The target was the plasmid stabilization protein from Niveispirillum.

Target sequence: MPIAMKVVWRPAALADLSRLISHIAMDNPSAAARLSRRLRQAAENLPIFPYKGRVGAIPDTRELVTVQPYIIVYKVVPDENSLDVLRVWHAAQSRQEVD

Starting nanobody, numbered sequentially along the chain: DVQLVESGGGVVQPGGSLRLSCVASGYISNLLVVGWYRQAPGKEREKVAHIEIYGSTGYADSAKGRFTISRDESKNTVYLQMNSLRPEDTAAYYCRAIGARTFRSYWGQGTLVTVSS

Predicted starting complex, target first:
Amino acid sequence: MPIAMKVVWRPAALADLSRLISHIAMDNPSAAARLSRRLRQAAENLPIFPYKGRVGAIPDTRELVTVQPYIIVYKVVPDENSLDVLRVWHAAQSRQEVD
Amino acid sequence: DVQLVESGGGVVQPGGSLRLSCVASGYISNLLVVGWYRQAPGKEREKVAHIEIYGSTGYADSAKGRFTISRDESKNTVYLQMNSLRPEDTAAYYCRAIGARTFRSYWGQGTLVTVSS
Repeated sequence: MPIAMKVVWRPAALADLSRLISHIAMDNPSAAARLSRRLRQAAENLPIFPYKGRVGAIPDTRELVTVQPYIIVYKVVPDENSLDVLRVWHAAQSRQEVD
Repeated sequence: DVQLVESGGGVVQPGGSLRLSCVASGYISNLLVVGWYRQAPGKEREKVAHIEIYGSTGYADSAKGRFTISRDESKNTVYLQMNSLRPEDTAAYYCRAIGARTFRSYWGQGTLVTVSS
């Protein structure tokens, strides 16, 4: 029975999520809460099918696009048995803001 | 529940400066976003500035270049530095926070800023 990968949110991804959610929360806190839950749950479900996201623009990354218009950029790290969430982008956002 | 207490309001001449403080009863690192809003007599409340849990800031057009929002986690306080004050900045100023886990909105009691000769 395989051990499920740990989902690790890197600091940049937490900051991205916070920024996106804060903008909504100032006008509609309940919508912000729902979006936060959807994004977090989508990421937490990734270990079931770790490679279901499309091949990402950044080498060795994948992009989960199921919570439109947001893109979860992640990397599978087999040596650590982890799936690292790197960024959360809005689909219109430039990929030049990768960190 | 989070309680927010504003201070630093007062009367100042045009061109002057004031620094508003918002002291939170809990750790401000547990707040998703803290913002300053203002309401002039007979007008709708408007956002002035906000600061997010990871430090990103945003400003209303009327505040850009004159106001600076910041925070000091050691004092559990968010500041609004207001420079080059104008009579149209006269308002009650309110601190608002949104909890990072609860998404509840909390408001302070307000502090009055009057800009006049």

All structures and binding effects here were model predictions, and experiments might show otherwise.

## Candidate 1: L32H+V33I+Y54E

In the binder's CDR1 loop, Leu32 touched target Ser18 and Ser22, and Val33 touched target Ser22 and Met26. In CDR2, Tyr54 lay against target Leu14, Ala15 and Ser18. The model suggested that L32H+V33I+Y54E left affinity far below that of the starting design, which remained the incumbent, or best so far. No reliable pose emerged. Polar replacements may have spoiled the packing, but the three effects could not be separated.

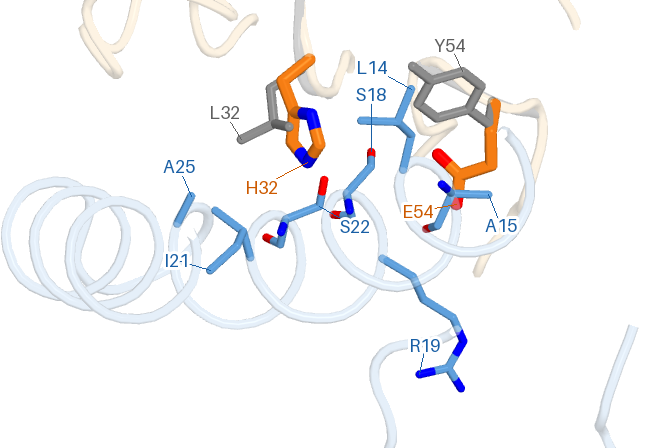
L32H and Y54E overlaid on the earlier pose near target Leu14, Ser18 and Ser22, with old side chains gray, new ones orange and target residues blue. In every panel, a dashed line is a polar contact in that particular model; only those that persist from model to model count as bonds in the text.

## Candidate 2: L32E

Binder Leu32, against target Ser18 and Ser22, now changed alone. The L32E variant showed greatly reduced predicted binding. The model could not place it confidently. Although serines are polar, this spot probably could not repay the cost of stripping water from a carboxylate.

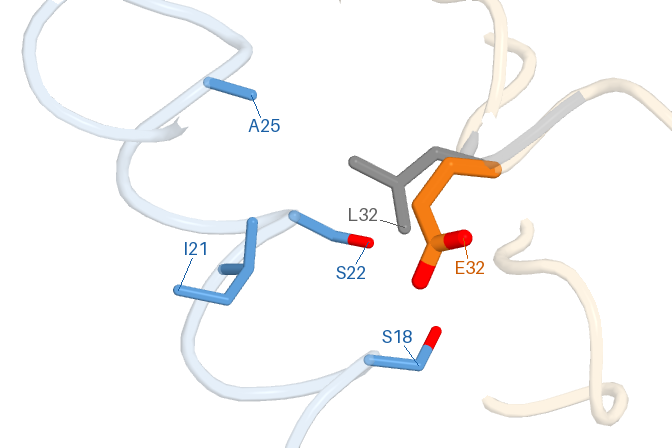
L32E overlaid on the earlier pose near target Ser18, Ile21 and Ser22.

## Candidate 3: I53T+F103V

Binder Ile53 only grazed target Ser18, whereas Phe103 in CDR3 covered target Ile21, Ala32, Ala33 and Ser36. Under I53T+F103V, predicted affinity moved sharply downward. The pose was uncertain. Valine was plausibly too small for that largely nonpolar patch, though I53T may have contributed.

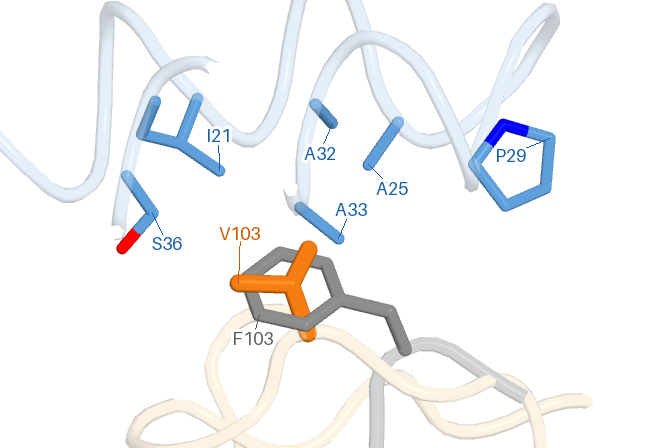
F103V beside target Ile21, Ala32, Ala33 and Ser36.

## Candidate 4: I53L+G58S

Binder Ile53 brushed target Ser18, and binder Gly58 had no lasting contact. With I53L+G58S, the binder was predicted to hold the target more firmly, and it became the incumbent.

Leu53 still brushed Ser18, and Ser58 just reached target His23. The larger changes lay elsewhere: binder Tyr37 packed against target Met26 and hydrogen-bonded to its backbone, while binder Arg96 stopped packing there. Binder Glu52 also gained a hydrogen bond to target Ser18. The pair may have acted indirectly, by adjusting how the binder sat.

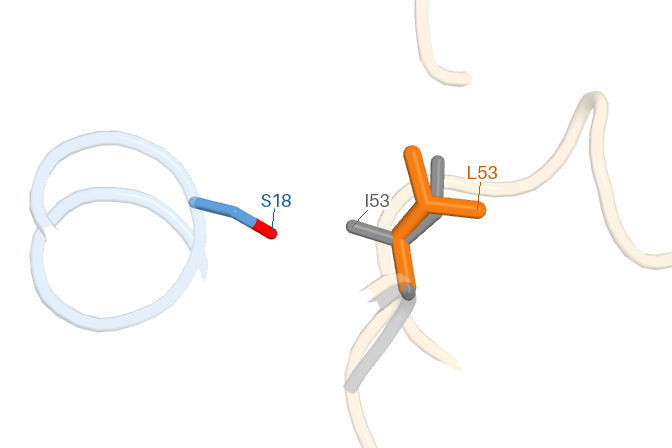
I53L beside target Ser18.

## Candidate 5: E52D

Binder Glu52 hydrogen-bonded to target Ser18 and lay against Ser18, Arg19 and Ser22. E52D improved predicted binding and was carried forward. Asp52 gave up the packing but kept the Ser18 bond and added one to the backbone of Arg19. Aspartate is one methylene shorter with the same charge, so the gain probably came from better placement of a less flexible side chain.

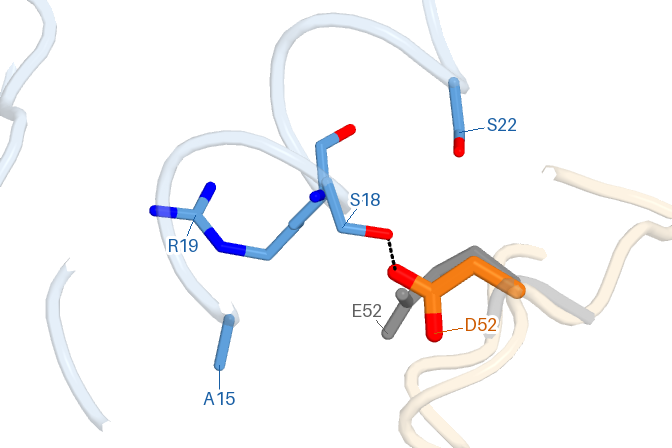
E52D beside target Ser18, Arg19 and Ser22.

## Candidate 6: Y54S+I98L

Binder Tyr54 covered target Leu14, Ala15 and Ser18, and binder Ile98 rested on target Ala25. Y54S+I98L gave what was predicted to be a much poorer binder than the incumbent. No dependable pose was found. Losing the ring's broad surface was a plausible cause, as was the altered branching at position 98.

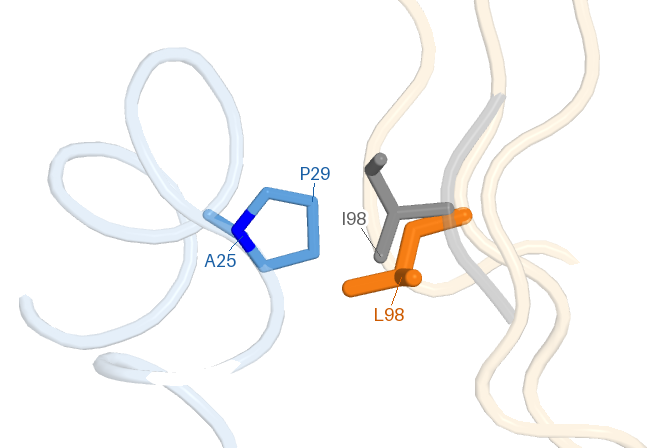
I98L overlaid on the earlier pose near target Ala25 and Pro29.

## Candidate 7: D52Y+S58M+I98M

Binder Asp52 bonded to target Ser18 and Arg19, Ser58 skimmed target His23, and Ile98 met target Ala25. The model suggested that D52Y+S58M+I98M left affinity far lower than before. It offered no convincing complex. Tyrosine may have been too bulky for aspartate's site, although either methionine could also have hurt.

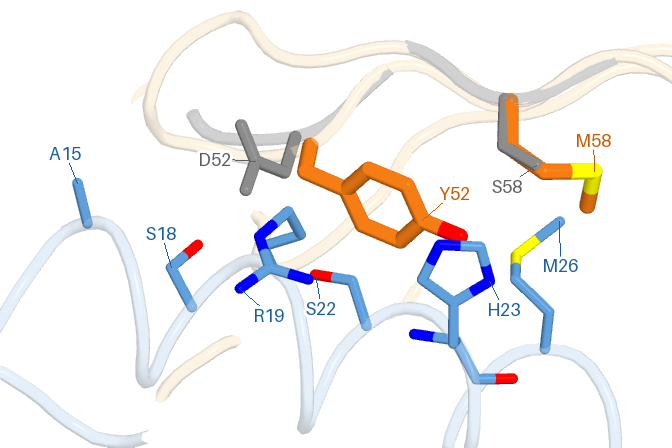
D52Y and S58M overlaid on the earlier pose near target Ser18, Arg19 and His23.

## Candidate 8: Y54I+F103Y

Two binder aromatics changed: Tyr54, on target Leu14, Ala15 and Ser18, and Phe103, on target Ile21, Ala32, Ala33 and Ser36. The Y54I+F103Y variant showed much weaker modelled binding. Ile54 missed Leu14, Tyr103 traded Ser36 for target Pro29, and binder Asp52 lost its bond to target Arg19. Either isoleucine's shorter reach or the added hydroxyl at 103 could have been responsible.

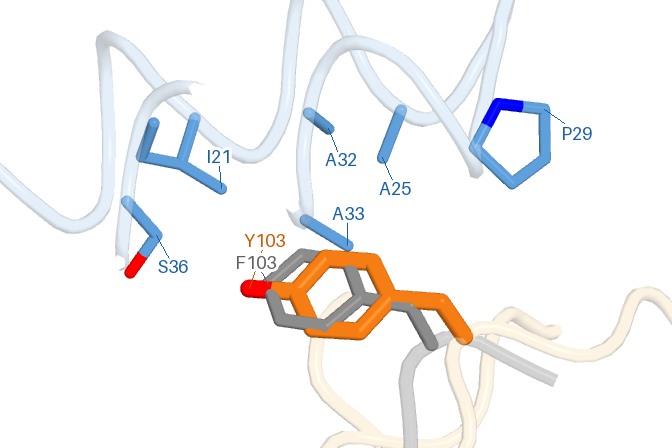
F103Y beside target Ile21, Pro29, Ala32, Ala33 and Ser36.

## Candidate 9: Y54I+S58W

Binder Tyr54, on the target's Leu14 patch, changed along with Ser58, which lightly touched target His23. Under Y54I+S58W, computed affinity fell steeply. Trp58 packed against His23 and binder Lys47 reached target Asp27, but Ile54 again missed Leu14, and the Asp52 bond to target Arg19 again disappeared. The added contacts apparently could not make up for those lost.

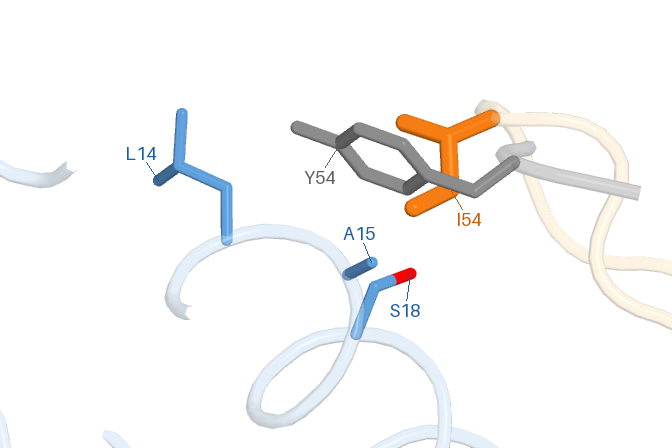
Y54I beside target Leu14, Ala15 and Ser18.

## Candidate 10: Y54G+S56R+F103L

Binder Tyr54 and Phe103 covered the target's Leu14 and Ile21 patches, and Ser56 leaned on target Arg19. With Y54G+S56R+F103L, the binder was expected to hold the target far less firmly. Its placement was unresolved. Removing both rings probably cost packing, and the new arginine may have repelled Arg19.

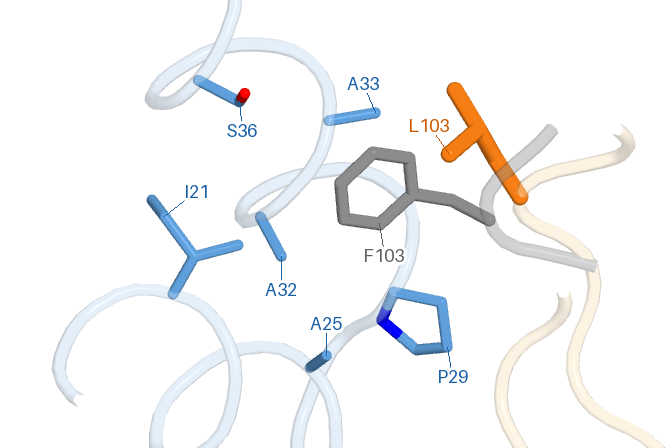
F103L overlaid on the earlier pose near target Ile21, Ala32 and Ala33.

## Candidate 11: N30D+L31F+G99N

Binder Asn30, Leu31 and Gly99 had no consistent contact with the target. N30D+L31F+G99N improved predicted binding, and this candidate became the incumbent. The new residues made no steady contact either, although binder Lys47 now packed against target Asp27. An effect on loop shape was possible, but the contacts did not clearly explain the gain.

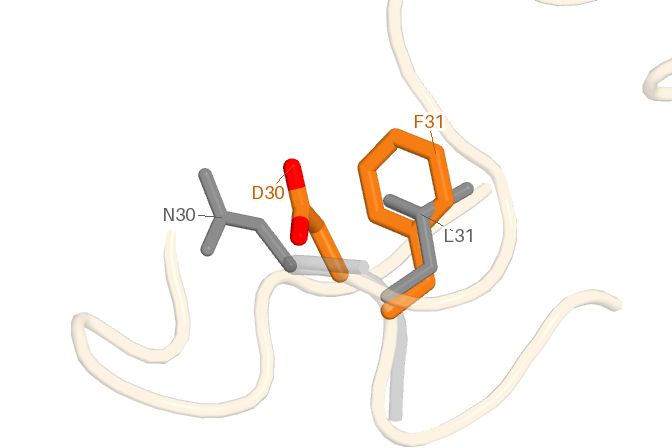
N30D and L31F, with no target residue near enough to be drawn.

## Candidate 12: D52L

Binder Asp52 hydrogen-bonded to target Ser18 and the Arg19 backbone. D52L made a binder that the model judged likely far poorer than the incumbent. No trustworthy pose resulted. Leucine resembles aspartate in shape but its side chain cannot hydrogen-bond, which suggested that this position depended on polar chemistry.

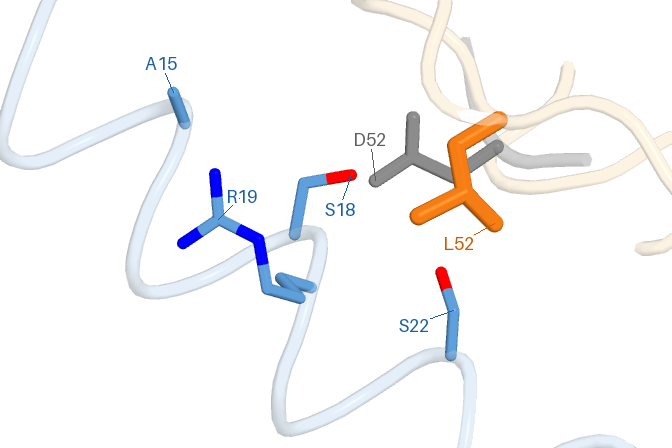
D52L beside target Ser18, Arg19 and Ser22.

## Candidate 13: D52E+S58G+N99D

Binder Asp52 bonded to target Ser18 and Arg19, Ser58 grazed target His23, and Asn99 had no regular partner. The model suggested that D52E+S58G+N99D left affinity much lower.

Glu52 lay against target Arg19 and Ser22 without either hydrogen bond, and Gly58 and Asp99 made no lasting contact. Binder Tyr37 and Lys47 let go of target Met26, though the Leu32 backbone gained a bond to target Ser22. Undoing two previously accepted substitutions probably mattered, but N99D could not be excluded.

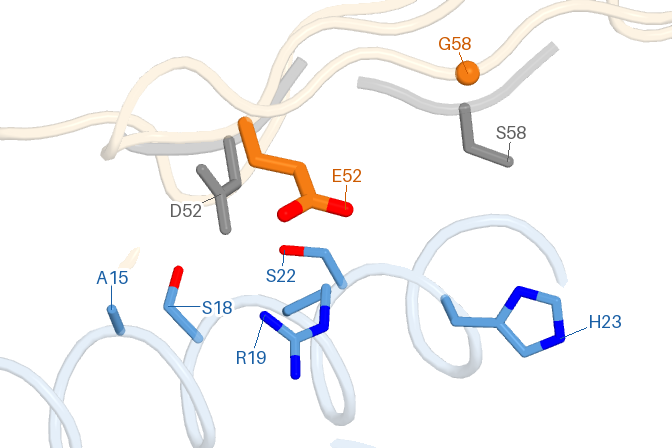
D52E and S58G beside target Ser18, Arg19, Ser22 and His23.

## Candidate 14: R96W+F103N

Binder Arg96 hydrogen-bonded to the backbone of target Met26, and Phe103 filled the target's Ile21 patch. The R96W+F103N variant showed severely reduced predicted binding. The pose shifted: Trp96 met target Ala25 and Pro29, while Asn103 bonded to target Ser36 and touched Arg37 and Arg40. Binder Leu32 and Val33 found new partners, but Val33 and Tyr37 lost target Met26. The replaced residues may together have kept the binder in register.

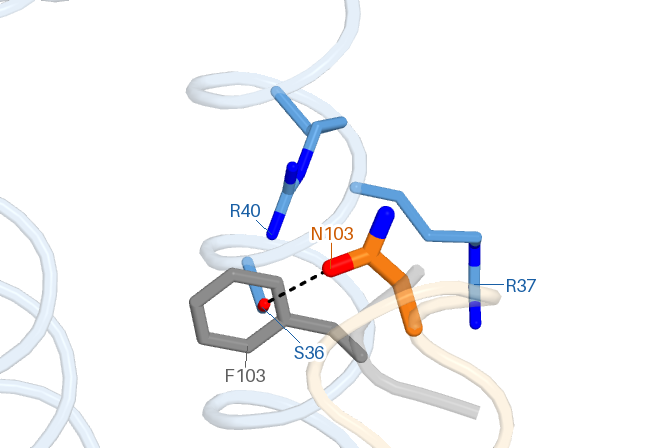
F103N near target Ser36, Arg37 and Arg40, with the old binder overlaid on the new pose.

## Candidate 15: Y54Q+F103V

Binder Tyr54 and Phe103 presented their rings to the target's Leu14 and Ile21 patches. Under Y54Q+F103V, modelled affinity dropped a long way. The model settled on no clear pose. A flexible amide and a small branched side chain presumably could not replace two broad, flat surfaces.

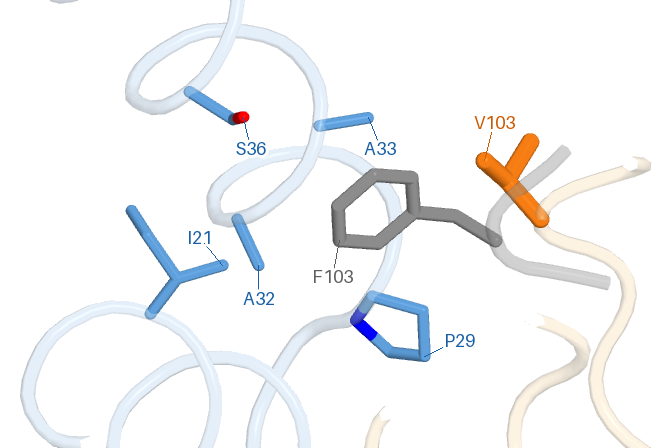
F103V overlaid on the earlier pose near target Ile21, Ala32 and Ala33.

## Candidate 16: Y54L+F103W

The same binder rings, facing target Leu14 and Ile21, were exchanged for other hydrophobic side chains. With Y54L+F103W, the binder held the target much less firmly in the model. Trp103 kept all of phenylalanine's partners, but Leu54 missed Leu14. Binder Leu32 lost target Ser18 and Ile21, and Asp52 lost its bond to target Arg19. Leucine may have been too short, or tryptophan bulky enough to displace its neighbours.

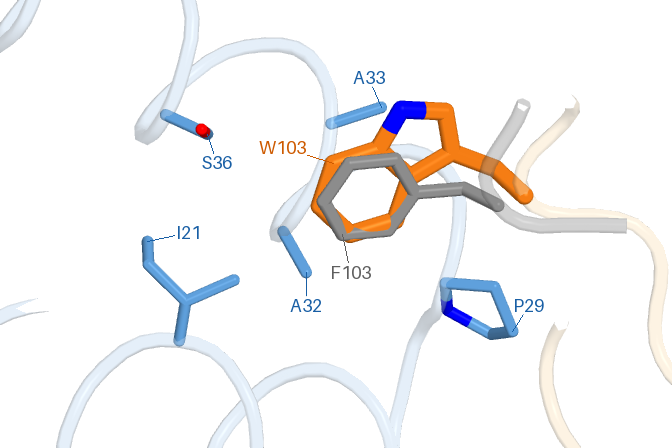
F103W beside target Ile21, Ala32, Ala33 and Ser36.

## Candidate 17: I98M

Binder Ile98 sat against target Ala25. I98M greatly weakened predicted binding. Met98 kept Ala25 and added target Pro29, so the contacts alone did not explain the loss. Flexible methionine may have cost more to hold in place than compact isoleucine.

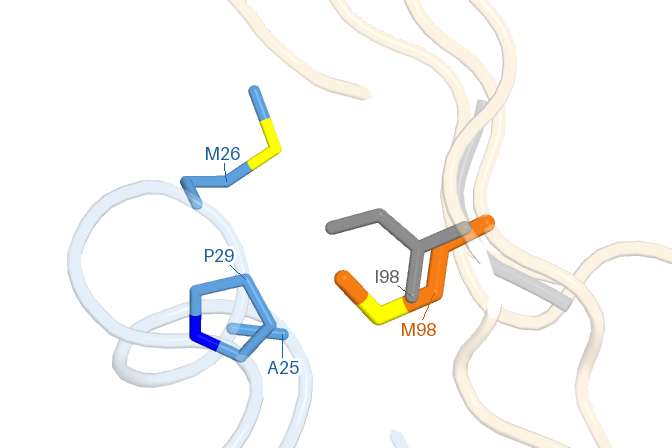
I98M beside target Ala25, Met26 and Pro29.

## Candidate 18: F103I

Binder Phe103 spanned target Ile21, Ala32, Ala33 and Ser36. F103I yielded a binder expected to be far poorer than the incumbent. Ile103 reached only target Pro29 and Ala33. This single substitution suggested that hydrophobicity was insufficient without the ring's reach and shape.

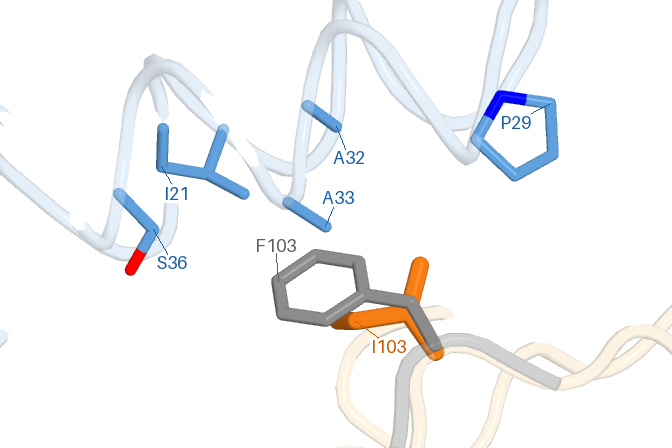
F103I beside target Ile21, Pro29, Ala32, Ala33 and Ser36.

## Candidate 19: S56A

Binder Ser56 rested against target Arg19. The model suggested that S56A left affinity about where it was, and the incumbent was kept. Ala56 made the same contact, so the hydroxyl probably contributed little.

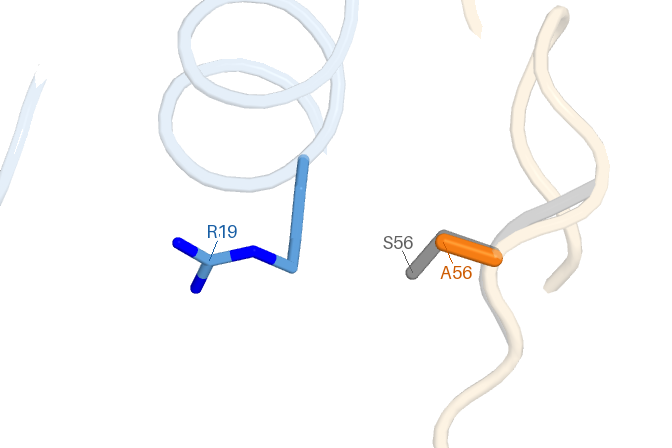
S56A beside target Arg19.

## What the predictions favored

The best design carried N30D+L31F+E52D+I53L+G58S+G99N. It had a confidently modelled interface and was predicted to bind far better than the start.

Final sequence: DVQLVESGGGVVQPGGSLRLSCVASGYISDFLVVGWYRQAPGKEREKVAHIDLYGSTSYADSAKGRFTISRDESKNTVYLQMNSLRPEDTAAYYCRAINARTFRSYWGQGTLVTVSS

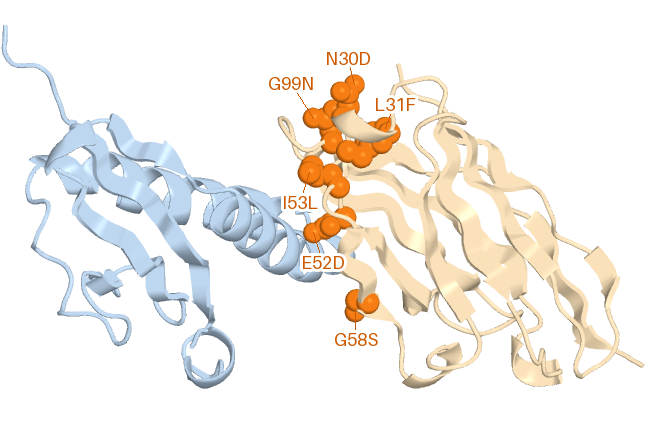
The final complex, with the target pale blue, the binder pale orange and side chains that differ from the start as orange spheres.

Against this helical surface, the predictions favored two binder aromatics: Tyr54 on target Leu14, Ala15 and Ser18, and Phe103 on target Ile21, Ala32, Ala33 and Ser36. Every candidate that replaced either fared much worse, although Tyr54 was never changed alone. Between them, the model preferred aliphatic Leu32 on target Ser18, Ile21 and Ser22, and branched Ile98 on target Ala25. Position 52 was best served by a short carboxylate, bonded to target Ser18 and the Arg19 backbone.

Target Met26 was surrounded by binder Val33, Tyr37, Lys47 and His50, with Tyr37 and Arg96 bonding to its backbone, and Lys47 also formed a salt bridge with target Asp27. The accepted substitutions at 30, 31, 53, 58 and 99 appeared to help indirectly, and only their grouped effects were known. Position 56 tolerated serine or alanine.

The predictions argued against a negative charge at 32, a hydrophobic residue at 52, methionine at 98, and trading either ring's fit for extra contacts elsewhere.